Replacements in a nanobody modelled against acylphosphatase

The starting design is a 122-residue nanobody (VHH) that sits against loops of an acylphosphatase from Alphaproteobacteria, using all three CDRs and part of its framework. All structures and binding effects described here are computed predictions rather than measurements.

Target sequence: MPETAIHVYIEGRVQGVWFRGWTQKQAVKLGLSGWVRNLSDGRVEAVFAGEPAKVDTMLSLCRKGPPLARVDNITTSETDAPAGAGFETRPTT

Starting design: QVQLQESGGGLVQAGGSLRLSCAASGSISRIDVMGWYRQAPGKEREFVATIRSSGKTDYADSVKGRFTISRDNAKNTVYLQMNSLKPEDTAVYYCAVVATLPGTEDDEYLYWGQGTQVTVSS

Here is the predicted structure of the unmutated complex.
């Protein structure tokens, strides 16, 4: 399978700035599966799965984020692709 | 439905001051972040300043010390006091608001104002 899955933590002014909605919108446009959520410690967490070039594009987009965000750091690691199709938002944990 | 109404733009000489306002109205549960962007002709929209409901602010380096963002939570209104204006500050200024609507308390939505022109003459 020519797919990859990348887990990310996103730090900065990233909550309360429409990050989750923006992420879902971008991921759907790129044909990626996975999910995004807020963490109670102030970070955003996501998994992006799909064609490696599209995942790389998504990661580049996340370095800027939605208009009101300020992204200070992104931590990435390889992961297993989540079950299911599509890209969802998950509850804050 | 959320509407944003901007005001306060205009023509001013370099070194002058303007104060922008942006009032959010409609069916709103809460407003998390309010802010300002600007766009000069032929350029990309540029971050100017944000303020959270807590009062925490953030500014673009190009405006620090000259611009002050504030908000009135009771009126759902954000202000941008612009002092020591330069010709480089000439742009359309856009209000942006991230809000949660009633019945969707975990879902945020981004809203933009129509923009207000600020022109700084040399």
């Amino acid at each position: 399978m020519p797919e990859t899955a990348i887990h990310v933590y996103i730090e900065g002014r990233v909550q309360g700035v429409w990050f989750r909605g923006w992420t879902q919108k971008q991921a759907v446009k790129l044909g990626l599966s996975g999910w995004v959520r807020n963490l109670s410690d102030g970070r955003v967490e996501a998994v992006f799965a799909g064609e490696p070039a599209k995942v790389d594009t998504m990661l580049s987009l996340c370095r800027k984020g939605p208009p009101l965000a300020r992204v200070d750091n992104i931590t990435t690691s390889e992961t297993d692709a989540p079950a299911g199709a599509g890209f969802e938002t998950r509850p804050t944990t | 439905q959320v509407q944003l109404q901007e005001s306060g733009g205009g023509l001013v000489q370099a070194g002058g001051s303007l104060r922008l306002s942006c009032a959010a109205s409609g069916s709103i549960s809460r407003i998390d972040v309010m802010g300002w962007y600007r766009q000069a002709p032929g350029k990309e929209r540029e971050f100017v300043a944000t303020i959270r409901s807590s009062g925490k602010t953030d500014y673009a380096d190009s405006v620090k010390g000259r611009f002050t963002i504030s908000r009135d939570n009771a009126k759902n209104t954000v202000y941008l006091q612009m002092n020591s204006l330069k010709p480089e500050d000439t742009a359309v200024y856009y209000c942006a608001v991230v809000a949660t609507l009633p019945g969707t308390e975990d879902d945020e939505y981004l809203y933009w104002g129509q923009g207000t022109q600020v022109t700084v003459s040399s």

Numbering runs sequentially along each chain and follows no antibody scheme. The target loop spanning Q15 to W18 meets binder residues D32, R52, V98, E108 and L110. A second target loop presents P67 and L68 to binder V33, Y37, A96, L110 and W112. Binder D58 forms salt bridges with target R13 and R70, both in strands, while binder D106 and E108 pair with target R20, in a helix. Each variant is made from the best design so far, called the reference, and is judged against it.

Variant 1. With D58N in CDR2 and Y109L in CDR3 in place, the binder is predicted to bind the target worse. In the reference, binder D58 lies against target R13 and pairs with the charges of R13 and R70, while binder Y109 only grazes target W18. The variant gives up a negative charge and an aromatic ring, but it cannot be placed reliably on the target, and the two effects cannot be separated. The starting design remains the reference.

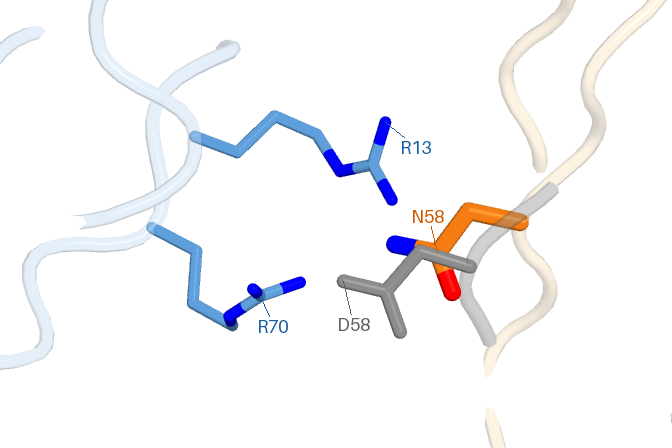
Binder replacement D58N is shown with target R13 and R70, with the old side chain in gray, the new one in orange and the target residues in blue. Here and below, any dashes link polar atoms that lie close in one sampled model; a bond that most other predictions lack is treated as absent in the text.

Variant 2. The computed effect of D32N on binding, judged against the reference, is about neutral. This CDR1 residue rests against target G16 as either aspartate or asparagine, which suggests that the contact does not need a charge. Elsewhere, binder V98 loses its contact with target G16. The replacement is not adopted here.

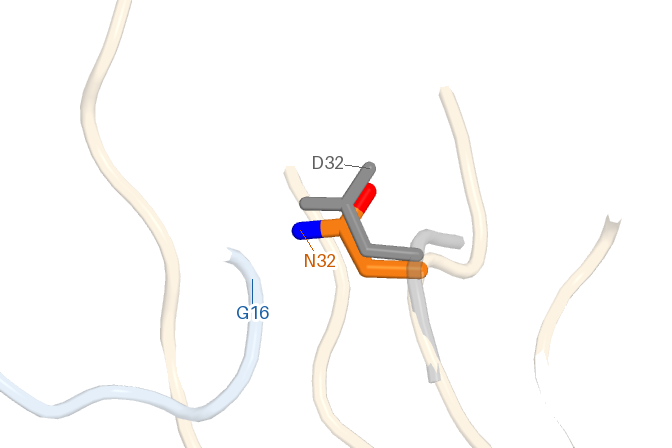
Binder replacement D32N is shown beside target G16.

Variant 3. D106Y with Y109D, both in CDR3, weakens predicted binding to the target. Binder D106 holds target R20 in the reference through a salt bridge and a backbone hydrogen bond, and tyrosine cannot supply the charge pairing. The loss of the ring at binder position 109 may also matter, and the modelled complex is too uncertain to show new contacts. Both replacements are dropped.

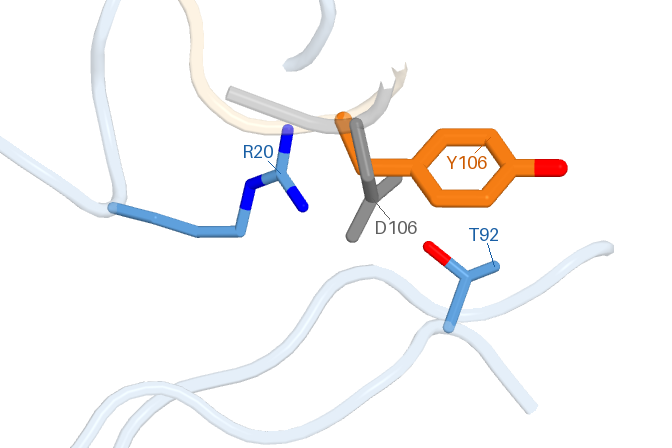
Binder replacement D106Y is shown with target R20 and T92, with the variant laid onto the earlier design's pose.

Variant 4. The binder is altered by V33T in CDR1, and its modelled grip on the target tightens. Valine contacts only target L68. Threonine keeps that contact, reaches target V17 and hydrogen-bonds to the backbone of target G16, and the two main chains also bond there. Threonine is branched like valine but carries a hydroxyl, which plausibly suits a spot where nonpolar side chains lie beside exposed backbone. Elsewhere, binder T50 and R52 settle against target R13, with R52 also near the like charge of target R70. Binder R52 and E108 lose hydrogen bonds to the backbone of target Q15 and G16, respectively. This variant becomes the reference.

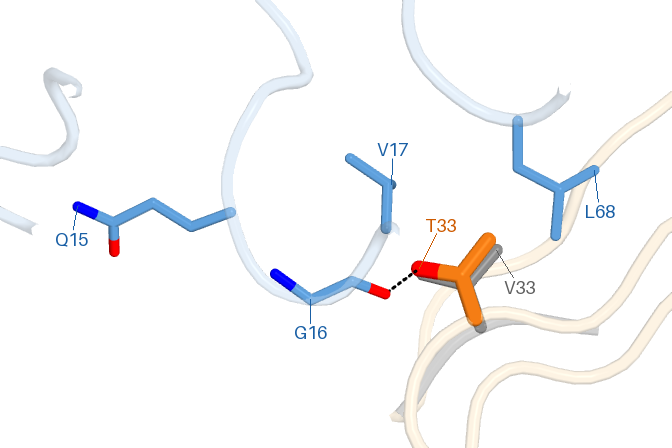
Binder replacement V33T is shown with target Q15, G16, V17 and L68.

Variant 5. Should E108R be made in CDR3, recognition of the target is expected to deteriorate sharply. In the reference, binder E108 lies against target G16 and W18, hydrogen-bonds to the W18 backbone and forms a salt bridge with target R20. The arginine variant yields no dependable pose. A likely reason is that a longer, positive side chain would face target R20 and could not accept hydrogen bonds as the carboxylate does. E108 stays.

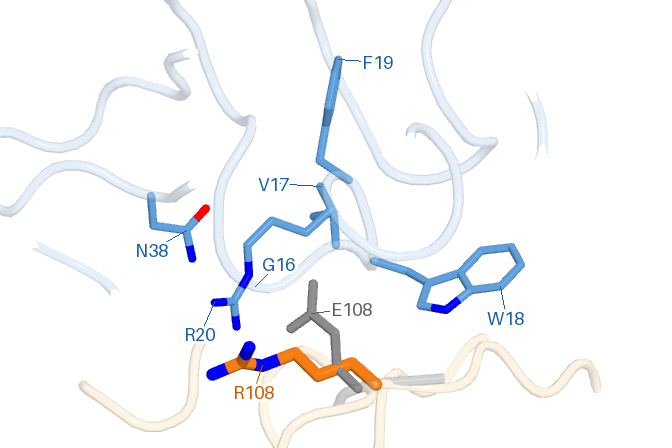
Binder replacement E108R is shown with target G16, V17, W18, F19, R20 and N38.

Variant 6. With D32N in place, now alongside T33, the binder is predicted to bind the target better. Binder residue 32 again touches target G16 before and after. The differences lie elsewhere: binder E108 regains its hydrogen bond to the backbone of target G16, and binder L110 loses contact with target L68. The same replacement is neutral in variant 2, so its value appears to depend on the neighbouring threonine, though its own contacts do not show why. N32 joins the reference.

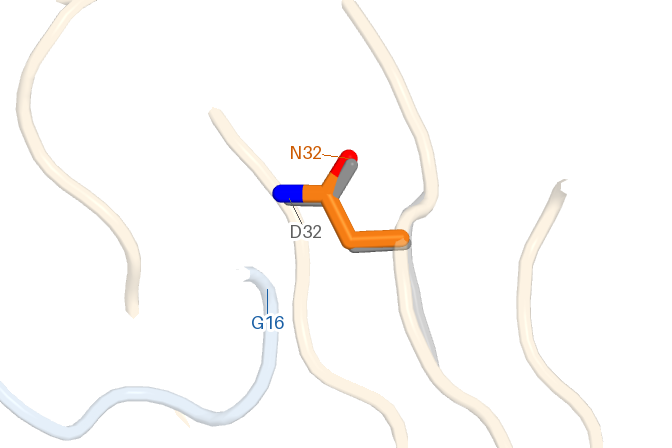
Binder replacement D32N is shown next to target G16.

Variant 7. The effect of Y109P on predicted binding is a reduction. Neither tyrosine nor proline does more than brush target W18, but other CDR3 contacts change. Binder V98 comes away from target W18, and binder E108 loses both its packing against target G16 and a hydrogen bond to the W18 backbone, although binder L110 recovers target L68. Proline restricts the main chain and may therefore distort the loop that positions E108. The reference keeps Y109.

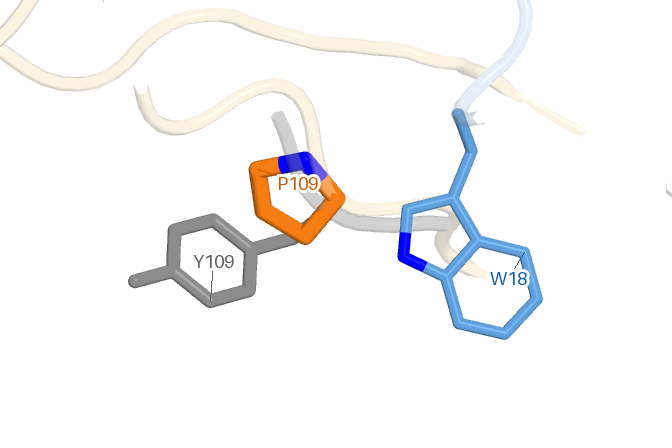
Binder replacement Y109P is shown with target W18.

Variant 8. L110F in CDR3 strengthens computed binding to the target. Leucine lies against target W18 and P67, and phenylalanine covers both while extending to target L68. The larger, flat ring plausibly fits better across the nonpolar surface formed by the two target loops. Binder R52 also no longer sits close to the positive charges of target R13 and R70, which may contribute. F110 is carried forward.

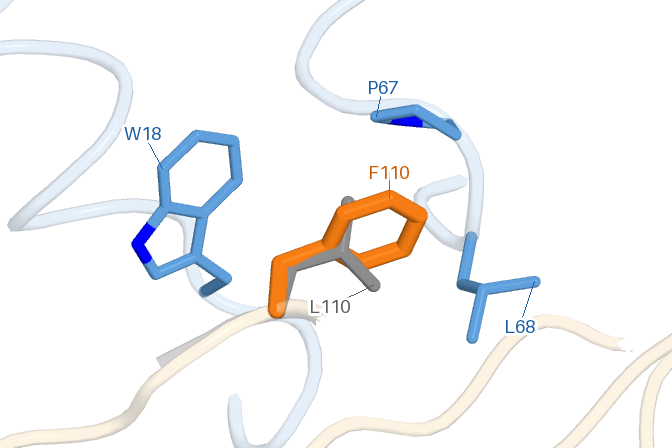
Binder replacement L110F is shown with target W18, P67 and L68.

Variant 9. The binder is altered by A96I and E108L, both in CDR3, and its predicted grip loosens greatly. In the reference, the small binder A96 touches target L68, while binder E108 bonds to the backbone of target G16 and W18 and pairs with R20. Leucine cannot make those polar side-chain interactions, and isoleucine may crowd target L68. No trustworthy pose emerges, and either replacement could be responsible. Neither is kept.

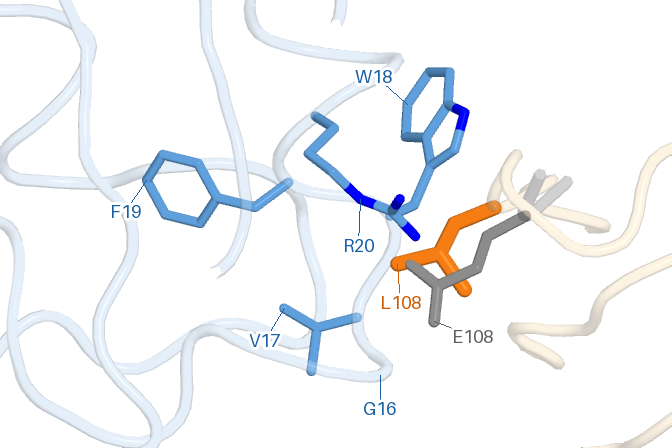
Binder replacement E108L is shown with target G16, V17, W18, F19 and R20, with the variant laid onto the earlier design's pose.

Variant 10. Should T33G and Y109T be made, recognition of the target is predicted to deteriorate greatly. Glycine at binder position 33 loses the hydrogen bonds to target G16 and the packing against V17 and L68, leaving only glancing contact with G16 and L68. Binder residue 109 stays at the fringe of target W18. Binder T50 also parts from target L68, and binder V98 from target G16. The contacts point toward position 33, but Y109T may share the cost. The reference is unchanged.

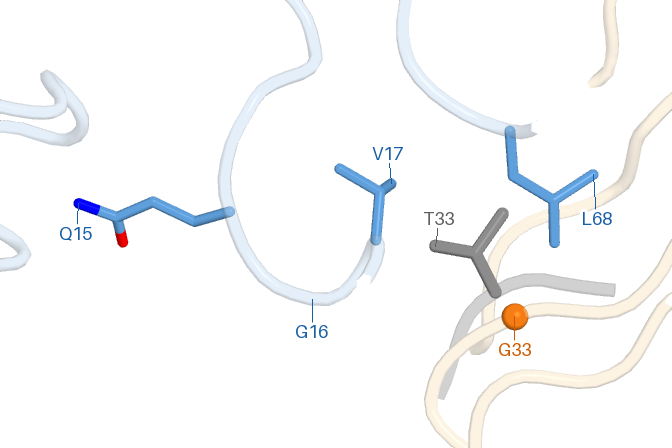
Binder replacement T33G is shown with target Q15, G16, V17 and L68.

Variant 11. Once V97A and D106R are made in CDR3, the modelled interaction with the target is undermined. Binder residue 97 hardly reaches target L68 in either form. In this reference, binder D106 makes a backbone hydrogen bond to target R20, whereas R106 only skims that residue. Repulsion between the arginines is a reasonable inference, though the smaller side chain at 97 could also affect how the loop is supported. Both replacements are dropped.

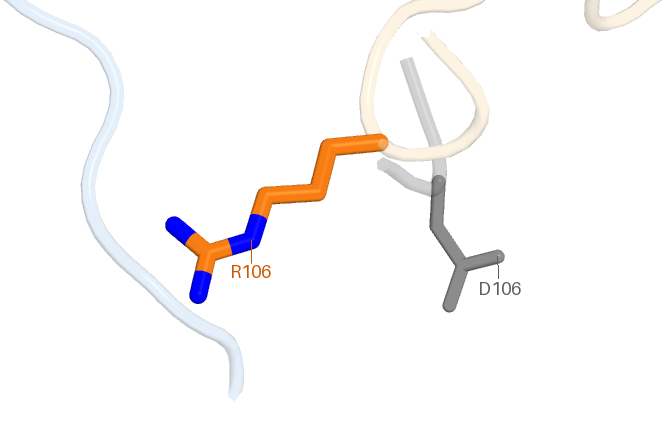
Binder replacement D106R is shown with no target residue close enough to be drawn.

Variant 12. With F110V in place, the binder is expected to bind the target far worse. Binder F110 spans target W18, P67 and L68, and the valine variant cannot be positioned with confidence. Valine is nonpolar too, but shorter than either leucine or phenylalanine, so reach appears to matter here. F110 stays.

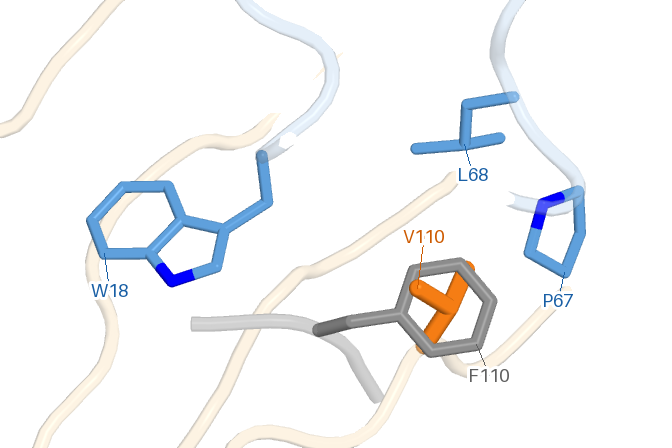
Binder replacement F110V is shown with target W18, P67 and L68.

Variant 13. The predicted effect of D58S on binding, judged against the reference, is about neutral. Serine gives up the salt bridges to target R13 and R70 and keeps only a faint contact with R13. Binder E108 also loses its salt bridge to target R20. The contacts do not explain why so little changes, although exposed charge pairs often contribute less than their appearance suggests. Lost charge at position 58 is therefore unlikely to explain variant 1 by itself. The reference retains D58.

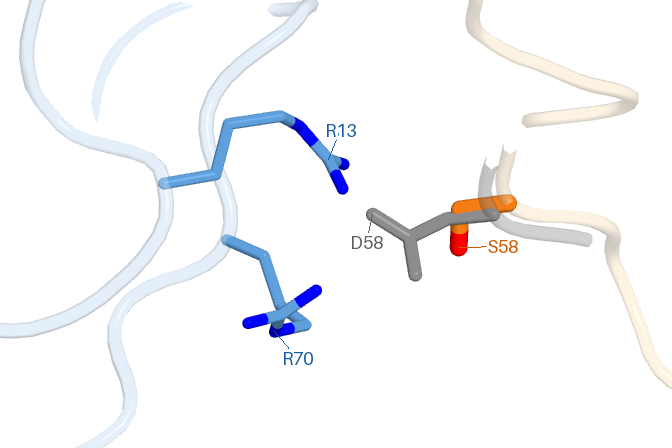
Binder replacement D58S is shown with target R13 and R70.

Variant 14. F110D greatly weakens predicted binding to the target. The ring that covers target W18, P67 and L68 gives way to a short, charged side chain, and no reliable complex results. Aspartate would probably leave this nonpolar patch poorly covered and be costly to remove from water. The replacement is discarded.

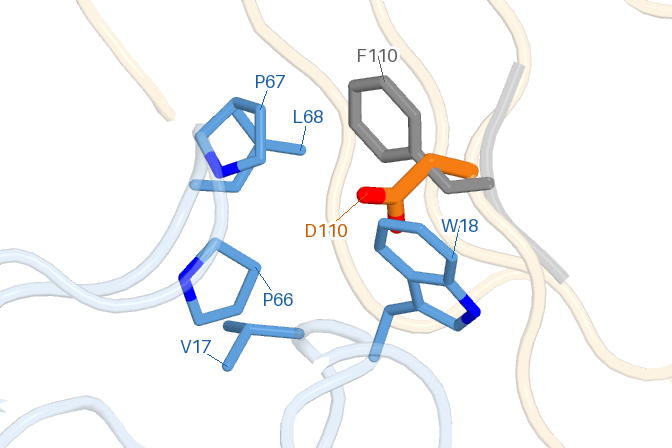
Binder replacement F110D is shown with target V17, W18, P66, P67 and L68, with the variant laid onto the earlier design's pose.

Variant 15. The binder is altered by R52D and S54G in CDR2, and its computed grip on the target tightens. Binder R52 lies against target R13 and hydrogen-bonds to the backbone of target Q15, whereas D52 makes no lasting contact. Binder residue 54 has none before or after, so direct contacts do not account for the gain. A negative charge may be more welcome than a positive one near target R13 and R70, or glycine may ease the turn of the loop. Neither replacement is tested alone, and both enter the reference.

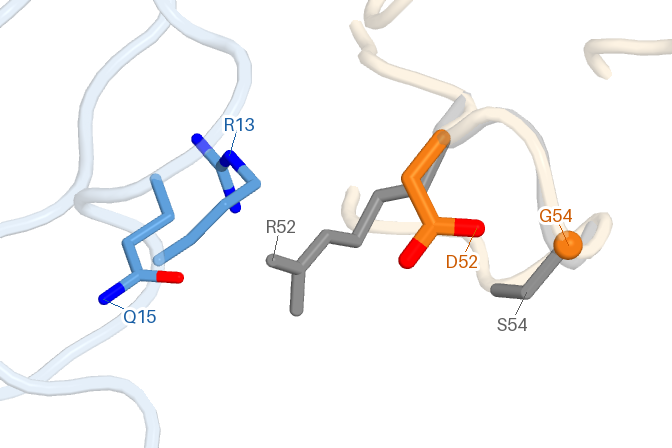
Binder replacements R52D and S54G are shown with target R13 and Q15.

Variant 16. Once G35S is made in CDR1, the predicted interaction with the target is severely undermined. Glycine scarcely meets target L68, while serine presses against it. Binder Y37 shifts its packing from target P67 to L68, binder T50 loses target L68, and binder T33 loses its main-chain hydrogen bond with target G16. Even this small side chain seems to take up room that the target leucine needs, disturbing the surrounding fit. G35 stays.

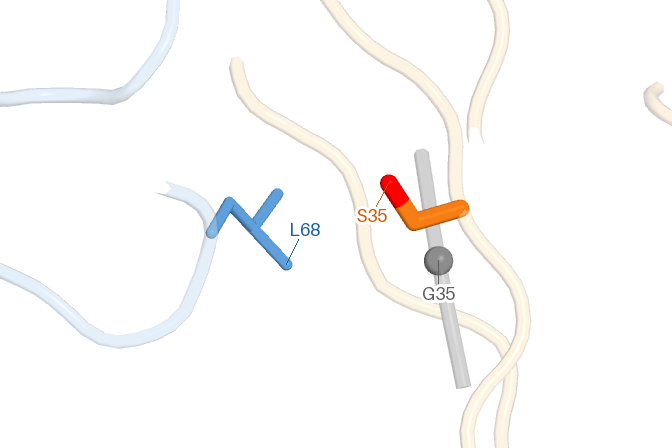
Binder replacement G35S is shown with target L68.

The best design overall is variant 15, which carries D32N, V33T, R52D, S54G and L110F. It is predicted to bind far better than the starting design, and its interface is modelled with confidence.

Final design: QVQLQESGGGLVQAGGSLRLSCAASGSISRINTMGWYRQAPGKEREFVATIDSGGKTDYADSVKGRFTISRDNAKNTVYLQMNSLKPEDTAVYYCAVVATLPGTEDDEYFYWGQGTQVTVSS

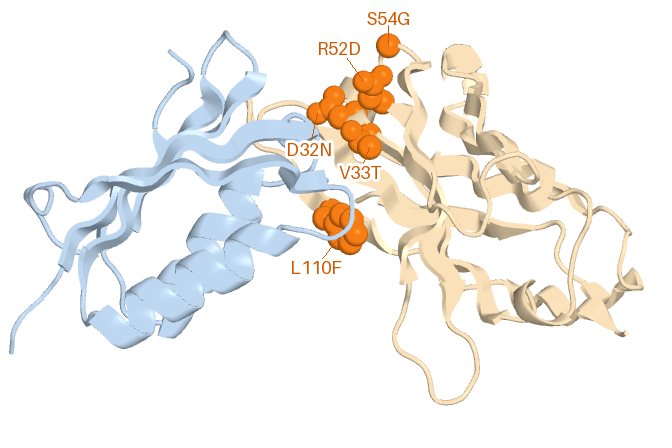
The whole final complex is shown with the target in pale blue, the binder in pale orange and the side chains that differ from the start as orange spheres.

Against this target, the predictions favor a binder that covers a nonpolar patch while hydrogen-bonding to the loop backbone beside it. Target W18, P67 and L68 are best served by a large nonpolar side chain at binder position 110, where phenylalanine outperforms leucine and both valine and aspartate fare far worse. Binder Y37, A96, V98 and W112 surround the same patch, and glycine at binder position 35 appears to leave room for target L68. At binder position 33, threonine combines packing with hydrogen bonding to target G16, and with it present, asparagine is preferred to aspartate at 32.

The predictions also favor keeping acidic side chains toward target R20, most clearly binder E108 and, on the weaker evidence of paired replacements, D106. The salt bridges of binder D58 appear dispensable, and D52 with G54 is favored as a pair. Binder Y109 is best retained despite its slight contact, since every variant replacing it fares worse, although only proline is tested alone. The changes to avoid are positive charge facing target R20, short or charged side chains at binder position 110, added bulk at 35 and proline at 109.